# Designing a minibinder against a YgiT-type zinc finger protein

An arginine on one of the target's helices is the landmark of this site: the starting binder meets it with a leucine, a phenylalanine and an aspartate. Nearby, a target strand pairs with the binder's first strand. The target is a YgiT-type zinc finger domain-containing protein from *Limnochorda pilosa*, possibly just one domain of it, and the binder has 93 residues.

Target: MRCRCGGEQTLIHRDVVRSTTTGEEVRVGHVPHLICTRCGRTVLTPEMDRRVADAVAFAAERGATVLA

Starting binder: GYMKINNFLVASLRLKDGGWRVFVSFFLEVEDEENPGYTYPKDVAVLVEISSPEEIVRKVLEALRKRDPEFYEFLMESKYREEVERVREAALQ

The two are predicted to dock like this:
Amino acid sequence: MRCRCGGEQTLIHRDVVRSTTTGEEVRVGHVPHLICTRCGRTVLTPEMDRRVADAVAFAAERGATVLA
Amino acid sequence: GYMKINNFLVASLRLKDGGWRVFVSFFLEVEDEENPGYTYPKDVAVLVEISSPEEIVRKVLEALRKRDPEFYEFLMESKYREEVERVREAALQ
């Protein structure tokens, strides 16, 4: 995987903090990020971004426990 | 069936009453029994409310047992016990 700067990317895990629509903070742990070894740019993949958003919604809204 | 845990996430929310609501999602790769050699993705997720961090593993396992008994048995029979313990570490903040 390559950064826009041409550097190689590697995977790290970080916590992220998101706010709900009602202002509550949700901490999401163990989230993989791609970090550029050259410039330090850090991004989530679109897939992981969606999964984080779903997790926040479930934690805040008592989301379904239905098997995915 | 044969399965593999590719990743997991832990979302936690501090409740006004002093507890936490914790959502845990496991991202699995599962062997297709009807098509040997092929796998498909599967998510298994549970939501629990806890009063203390010490309750996380017990309540997650209790919820998993009800939610997906096959995945629960996989966890208990395999060496993935450490993955469940990492859920506590990911949620302790």

All structures and outcomes here come from modelling, so they are plausible predictions that no experiment has checked. Each mutant is built on and compared with the reference, the best design up to that point. Mutations always refer to the binder.

## The paired strands and the neighbouring helix

S12P replaces a serine whose backbone hydrogen-bonds to that of target R27. The mutant is predicted to bind much more weakly, and the model finds no reliable placement for it. Proline lacks an amide hydrogen and restricts the backbone, so it probably breaks the strand pairing.

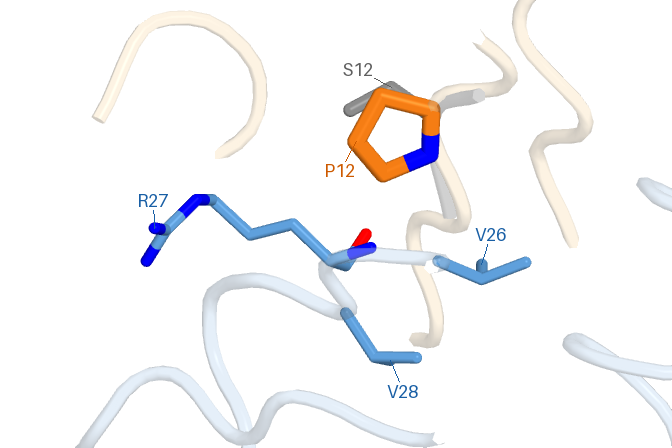
S12P laid onto the reference pose near target V26, R27 and V28, with the old side chain gray, the new one orange and target residues blue. The close-ups each come from a single predicted structure, whose polar contacts are dashed; a bond that most other predictions lack is treated as absent in the text.

R21E, on the second strand, changes an arginine that rests against target A59 and hydrogen-bonds to its backbone. Computed binding drops sharply. The glutamate lies against target R62 and forms a salt bridge with it, but the A59 contacts are gone. A carboxylate cannot donate a hydrogen bond to a backbone carbonyl, and the new ion pair apparently does not compensate.

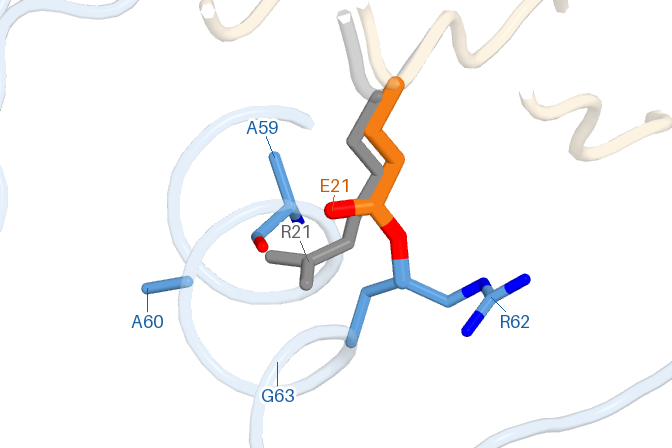
R21E with target A59, A60, R62 and G63.

L9I alters a leucine lying against target V28 and the landmark arginine, R51. The modelled interaction gets stronger, and this mutant becomes the reference. Isoleucine keeps both partners and adds target V31. Its β-branched shape suits a strand and seems to fit this hydrophobic patch better.

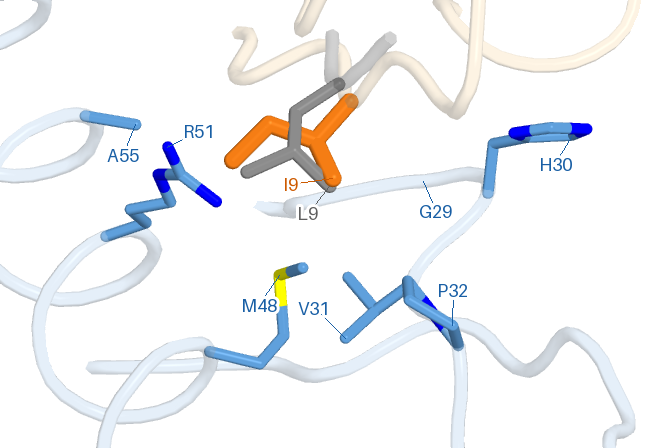
L9I with target H30, V31, M48, R51 and A55.

L13F+R21K+L47F changes all three strands. Binder L13 touches target E24 and V26, R21 holds target A59 and here also forms a salt bridge with E61, and L47 only grazes target F58 and A59. Computed binding falls steeply. With no dependable pose to inspect, the loss cannot be assigned to any one mutation.

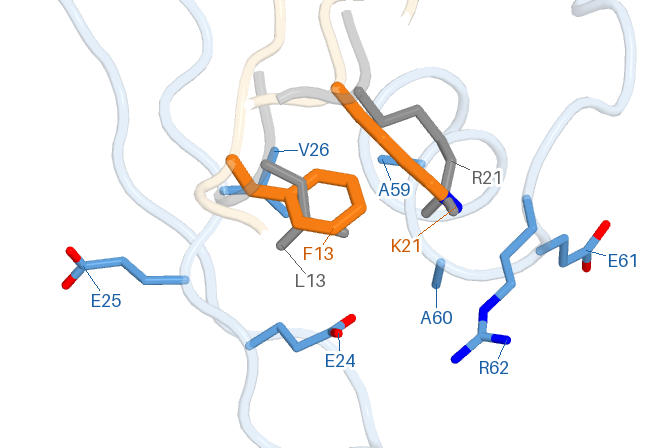
L13F and R21K with target E24, V26, A59 and E61.

In I9T+V10T+D43E, the residues replaced are the isoleucine on target V28, V31 and R51, a valine paired backbone to backbone with target G29, and the aspartate that forms a salt bridge with R51. The mutant is predicted to bind far more weakly and has no convincing pose. A hydroxyl in the hydrophobic patch could be costly, as could a longer acid at R51, but these effects are not separated.

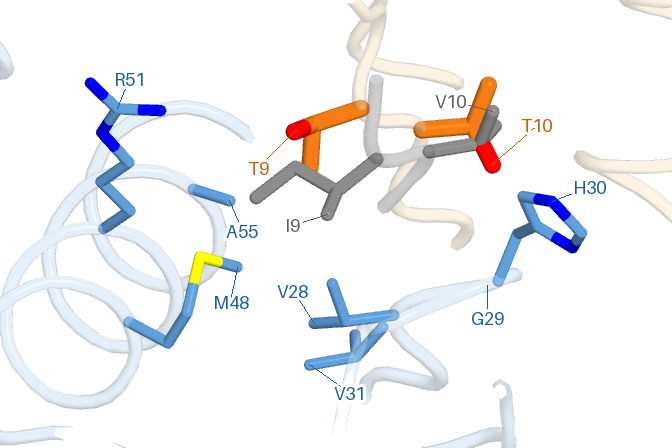
I9T and V10T with target V28, G29, V31 and R51.

A11Q lengthens an alanine that sits against target A55. The modelled interaction gets much weaker, again without a trustworthy pose. An alanine facing an alanine suggests a tight gap, probably with little room for a long polar side chain.

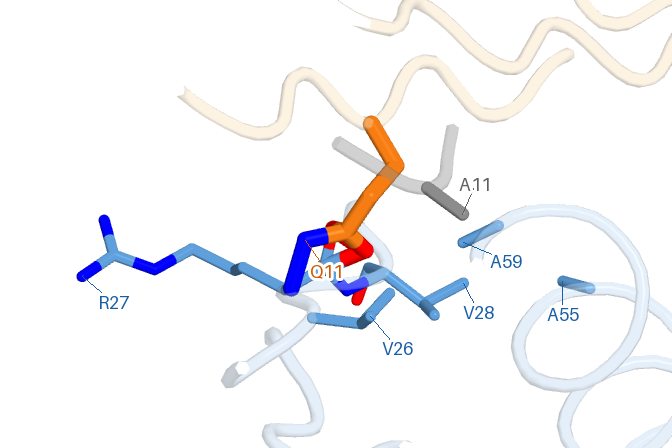
A11Q with target V26, V28, A55 and A59.

## The histidine end and the sheet face

N7D puts a charge on an asparagine that touches target P32 in the current reference. Computed binding goes up, and N7D joins L9I in the reference. The aspartate keeps P32, rests against target H13 and hydrogen-bonds to both H13 and H30. Histidines are good donors to a carboxylate, which likely explains the gain from a side chain of nearly the same size.

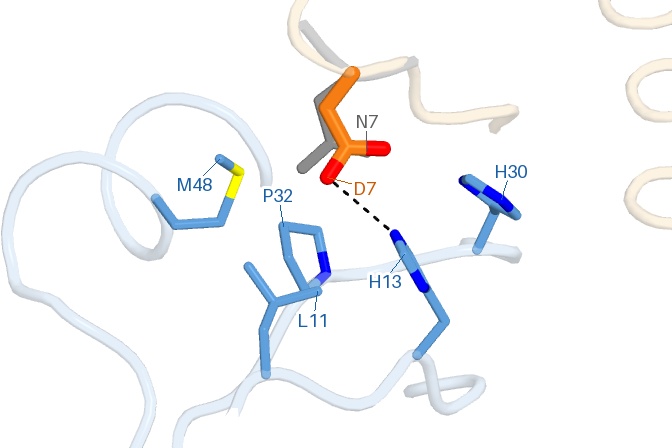
N7D with target H13, H30 and P32.

S12P+F23A+E83Y combines changes to the serine paired with target R27, a phenylalanine lying on target A55 and F58, and a third-helix glutamate with no persistent target contact. This mutant is predicted to bind much more weakly. The binder shifts: neither P12 nor Y83 holds a contact, A23 merely brushes target I35, and binder I9 leaves R51. Proline alone was already very damaging, so this says little about the other two mutations.

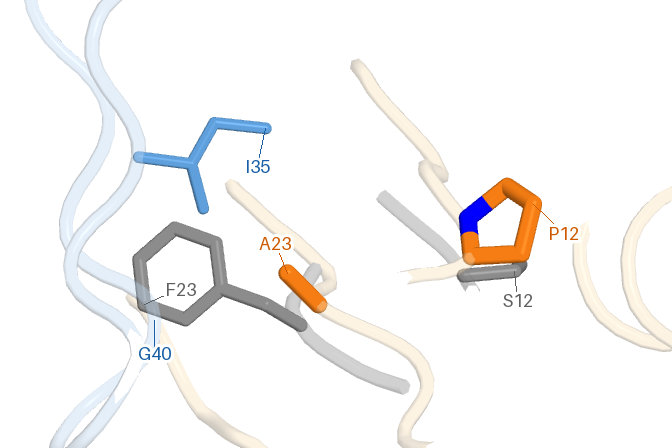
F23A and S12P, with the old binder laid onto the new pose, near target I35 and G40.

I9Y puts an aromatic ring where isoleucine contacts target V28, V31, R51 and V52. Computed binding goes down by a wide margin. Tyrosine lies on target M48 and R51 and abandons the valines. Binder A11 picks up target V28 and L13 picks up A59, while D7 loses P32. The ring seems too large for the recess that isoleucine fills.

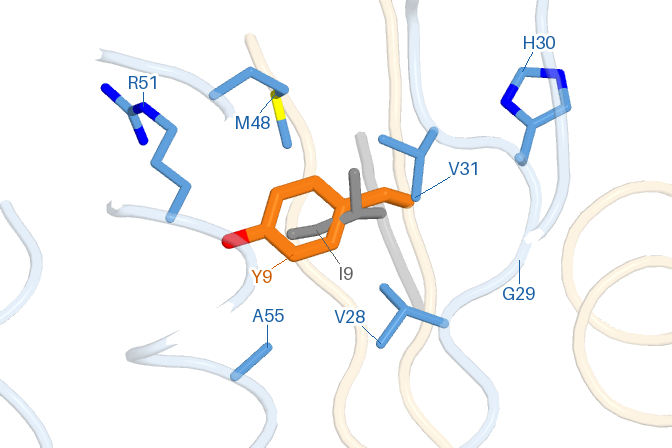
I9Y with target V28, V31, M48 and R51.

## Around target R27 and V26

Q93D changes the binder's last residue, which leans on target R27. Predicted binding is essentially unchanged, so the reference stands. The aspartate does form a salt bridge with R27, but an ion pair at a chain end, probably mobile and well solvated, may be worth little.

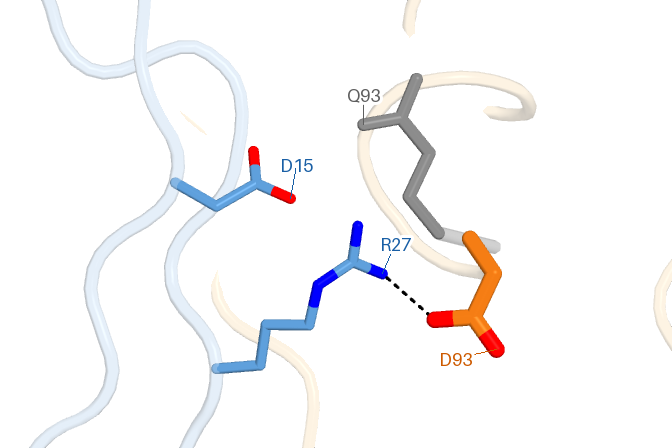
Q93D with target D15 and R27.

S12R gives a long, positive side chain to the serine whose backbone pairs with target R27. The modelled interaction holds steady, and the mutation is not kept. The backbone bond survives, and the arginine lies along R27 despite their like charges. Binder A11 gains target V28, while binder F23 and R67 reach target L67. Set beside proline, this suggests that position 12 matters mainly for its backbone.

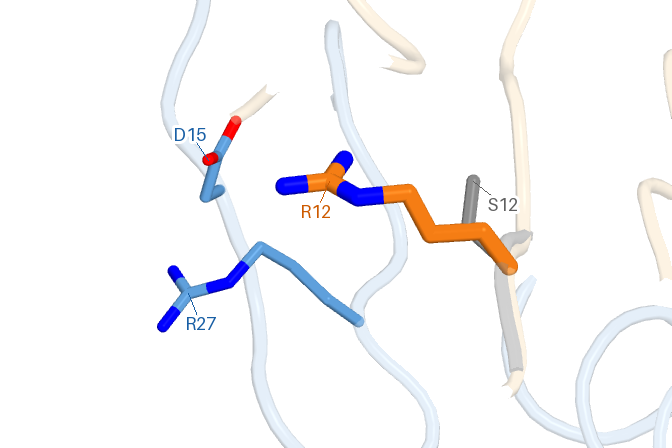
S12R with target D15 and R27.

L13V shortens the leucine on target E24 and V26. Computed binding stays about level. Valine keeps V26 and trades E24 for target A59, apparently an even exchange.

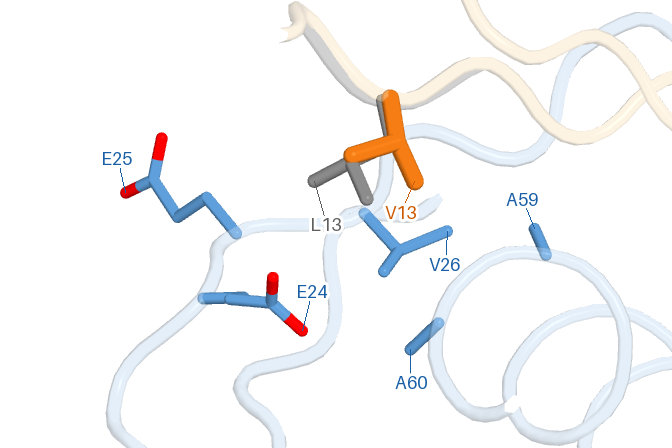
L13V with target E24, V26 and A59.

L13F enlarges that same leucine, still on E24 and V26 in the reference. The mutant is predicted to bind about as tightly as before, and leucine stays. The ring keeps both partners and adds target A59 and A60, so there seems to be room but little to gain. The earlier triple mutant's loss therefore probably involves R21K, L47F or the combination.

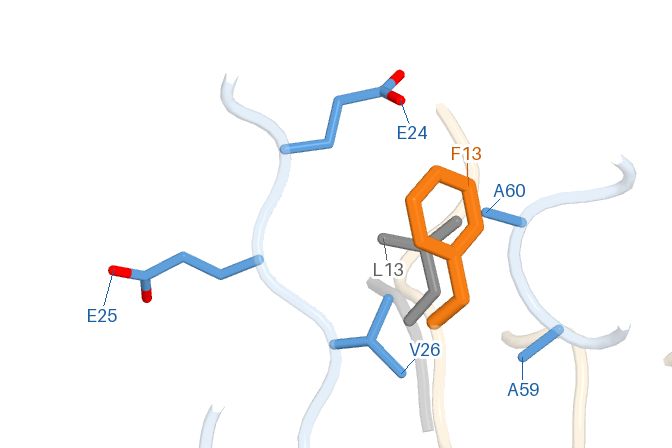
L13F with target E24, V26, A59 and A60.

## Along the helix from R51 to A59

R21Q+F27L+L47V alters the arginine bonded to target A59, a phenylalanine lying on target M48 and R51, and the leucine at the fringe of F58 and A59. The modelled interaction gets far weaker, and no pose is credible. All three side chains shrink, which might undermine the interface or the binder's own sheet, but no single cause can be picked out.

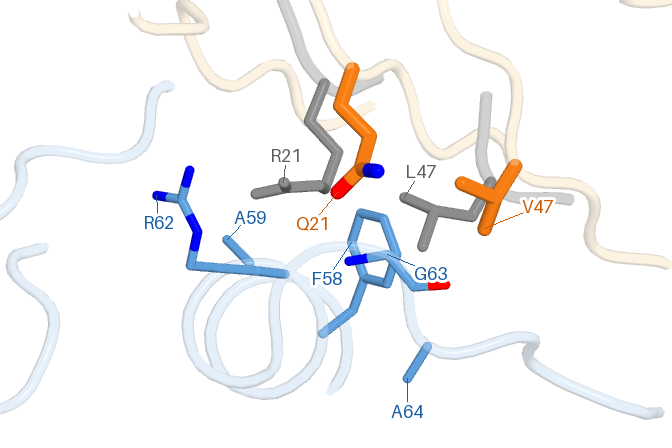
R21Q and L47V with target F58, A59 and R62.

F23M+F27G+Q93M replaces the rings on target A55 and F58 and on M48 and R51, along with the glutamine on R27. Computed binding goes down heavily. M23 keeps its predecessor's partners, but G27 hardly reaches R51, and M93 only skims target D15 and R27. Binder S25 now hydrogen-bonds to R51 and L47 settles on F58, while D7 loses its packing against H13 and P32. Removing the ring at 27 is a plausible cause, especially as glycine also destabilizes strands, though it is not tested alone.

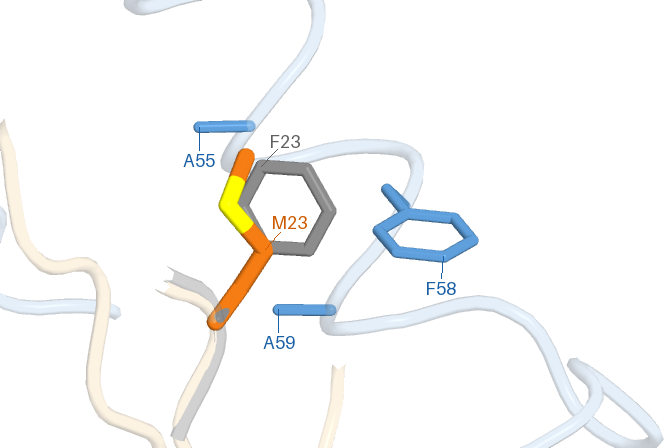
F23M with target A55, F58 and A59.

F23L swaps the ring on target A55 and F58 for an aliphatic side chain. Predicted binding shows no real change, and the reference stays. Leucine touches the same residues, binder R21 gains a hydrogen bond to the backbone of target E61, and I9 loses R51. Aromaticity appears unnecessary at 23.

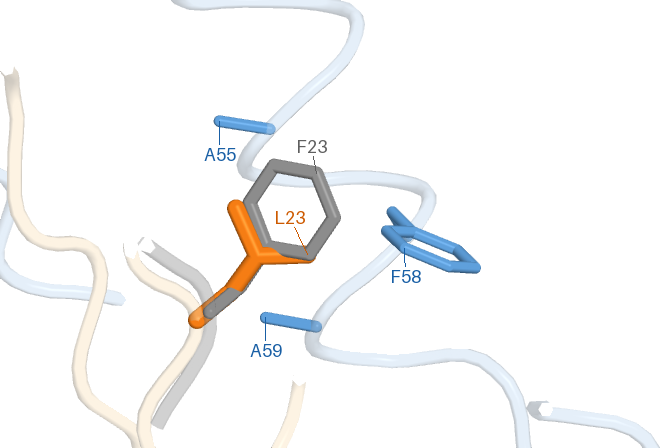
F23L with target A55, F58 and A59.

## The rim and the binder's third helix

L13M offers a more flexible chain in place of the leucine on target E24 and V26. The modelled interaction is much the same, so it is not carried forward. Methionine keeps both contacts and adds target A60, consistent with a position that accepts varied hydrophobic shapes.

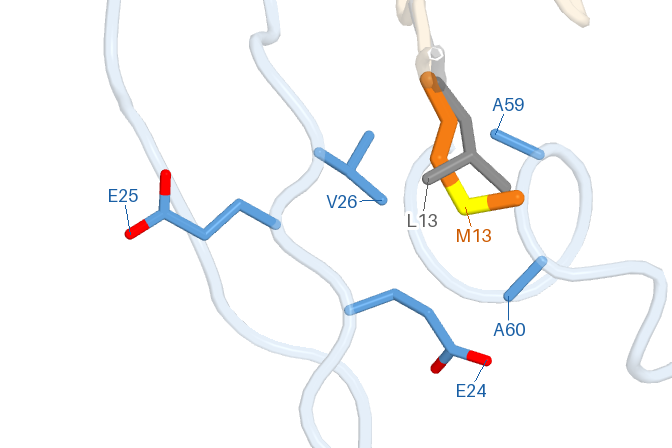
L13M with target E24, V26 and A60.

R21Q by itself neutralizes the arginine that touches target A59 and bonds to its backbone. Computed binding is about equal, and arginine is retained. Glutamine hydrogen-bonds to the backbones of target A59 and E61 and lies against R62, while binder F23 gains A59. Since glutamine is tolerated and glutamate is not, a hydrogen-bond donor seems more important here than a positive charge. It also points to F27L, L47V or the combination as the source of that triple mutant's loss.

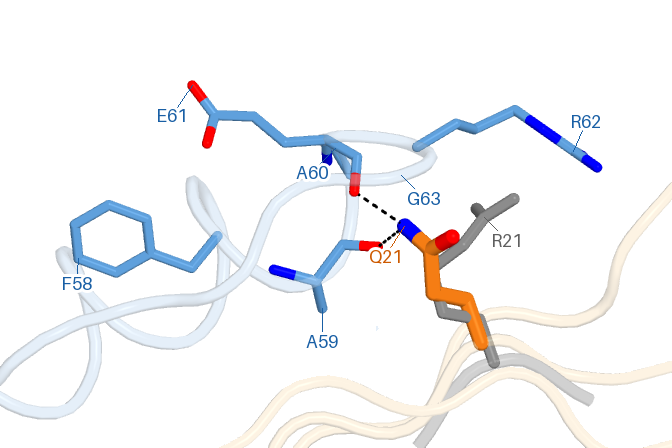
R21Q with target A59, E61 and R62.

F23A+E83Y+R88L trims the phenylalanine on target A55 and F58 and replaces two third-helix residues that make no lasting target contact. The mutant is predicted to bind more tightly and becomes the reference. A23 touches target F58 and A59, Y83 both packs against and hydrogen-bonds to target H30, and L88 stays off the target. Binder A45 gains F58, A11 gains V28, and R21 bonds to the E61 backbone, while I9 loses R51 and R21 no longer rests against A59. The smaller residue at 23 may let the helix sit closer while tyrosine extends the interface, but no mutant isolates either effect.

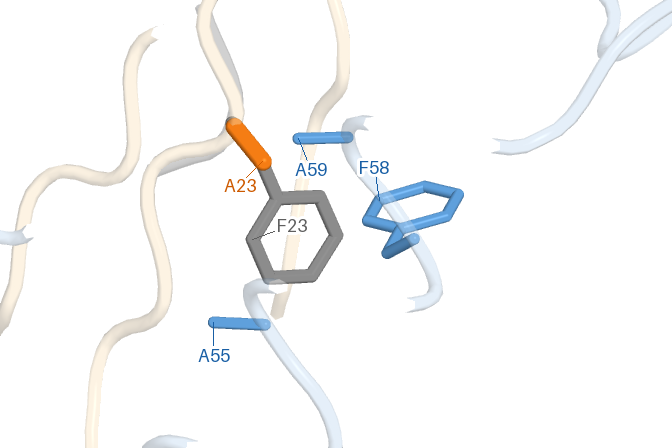
F23A with target A55, F58 and A59.

## What the target wants

The best design overall is N7D+L9I+F23A+E83Y+R88L. It has a confidently modelled interface and is predicted to bind much more tightly than the starting binder.

Final binder: GYMKINDFIVASLRLKDGGWRVAVSFFLEVEDEENPGYTYPKDVAVLVEISSPEEIVRKVLEALRKRDPEFYEFLMESKYREYVERVLEAALQ

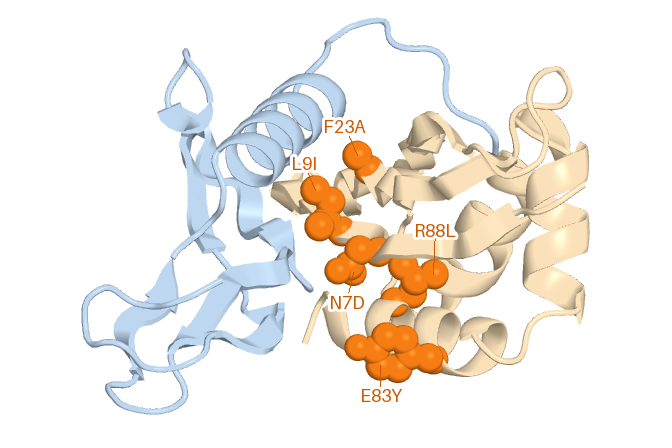
The final complex, target in pale blue and binder in pale orange, with side chains that differ from the start shown as orange spheres.

The predictions favor an unbroken first strand, with the backbones of binder residues 8, 10 and 12 bonded to target H30, G29 and R27. Along it, they favor aspartate at 7 for the target's histidines, isoleucine at 9 for its valines, and a small residue at 11 opposite A55. Position 13 accepts every hydrophobic side chain tried singly.

Against the target helix, the predictions favor a hydrogen-bond donor such as arginine or glutamine at 21. Binder F27 and D43 are best kept around R51, although they were changed only in combinations. Position 23 needs no ring, and alanine there is favored together with tyrosine at 83, beside target H30, and leucine at 88.

The changes to avoid, by these predictions, are proline in the paired strand, tyrosine at 9, a long polar residue at 11 and an acid at 21. A new salt bridge or extra contact at the rim does not by itself raise computed binding.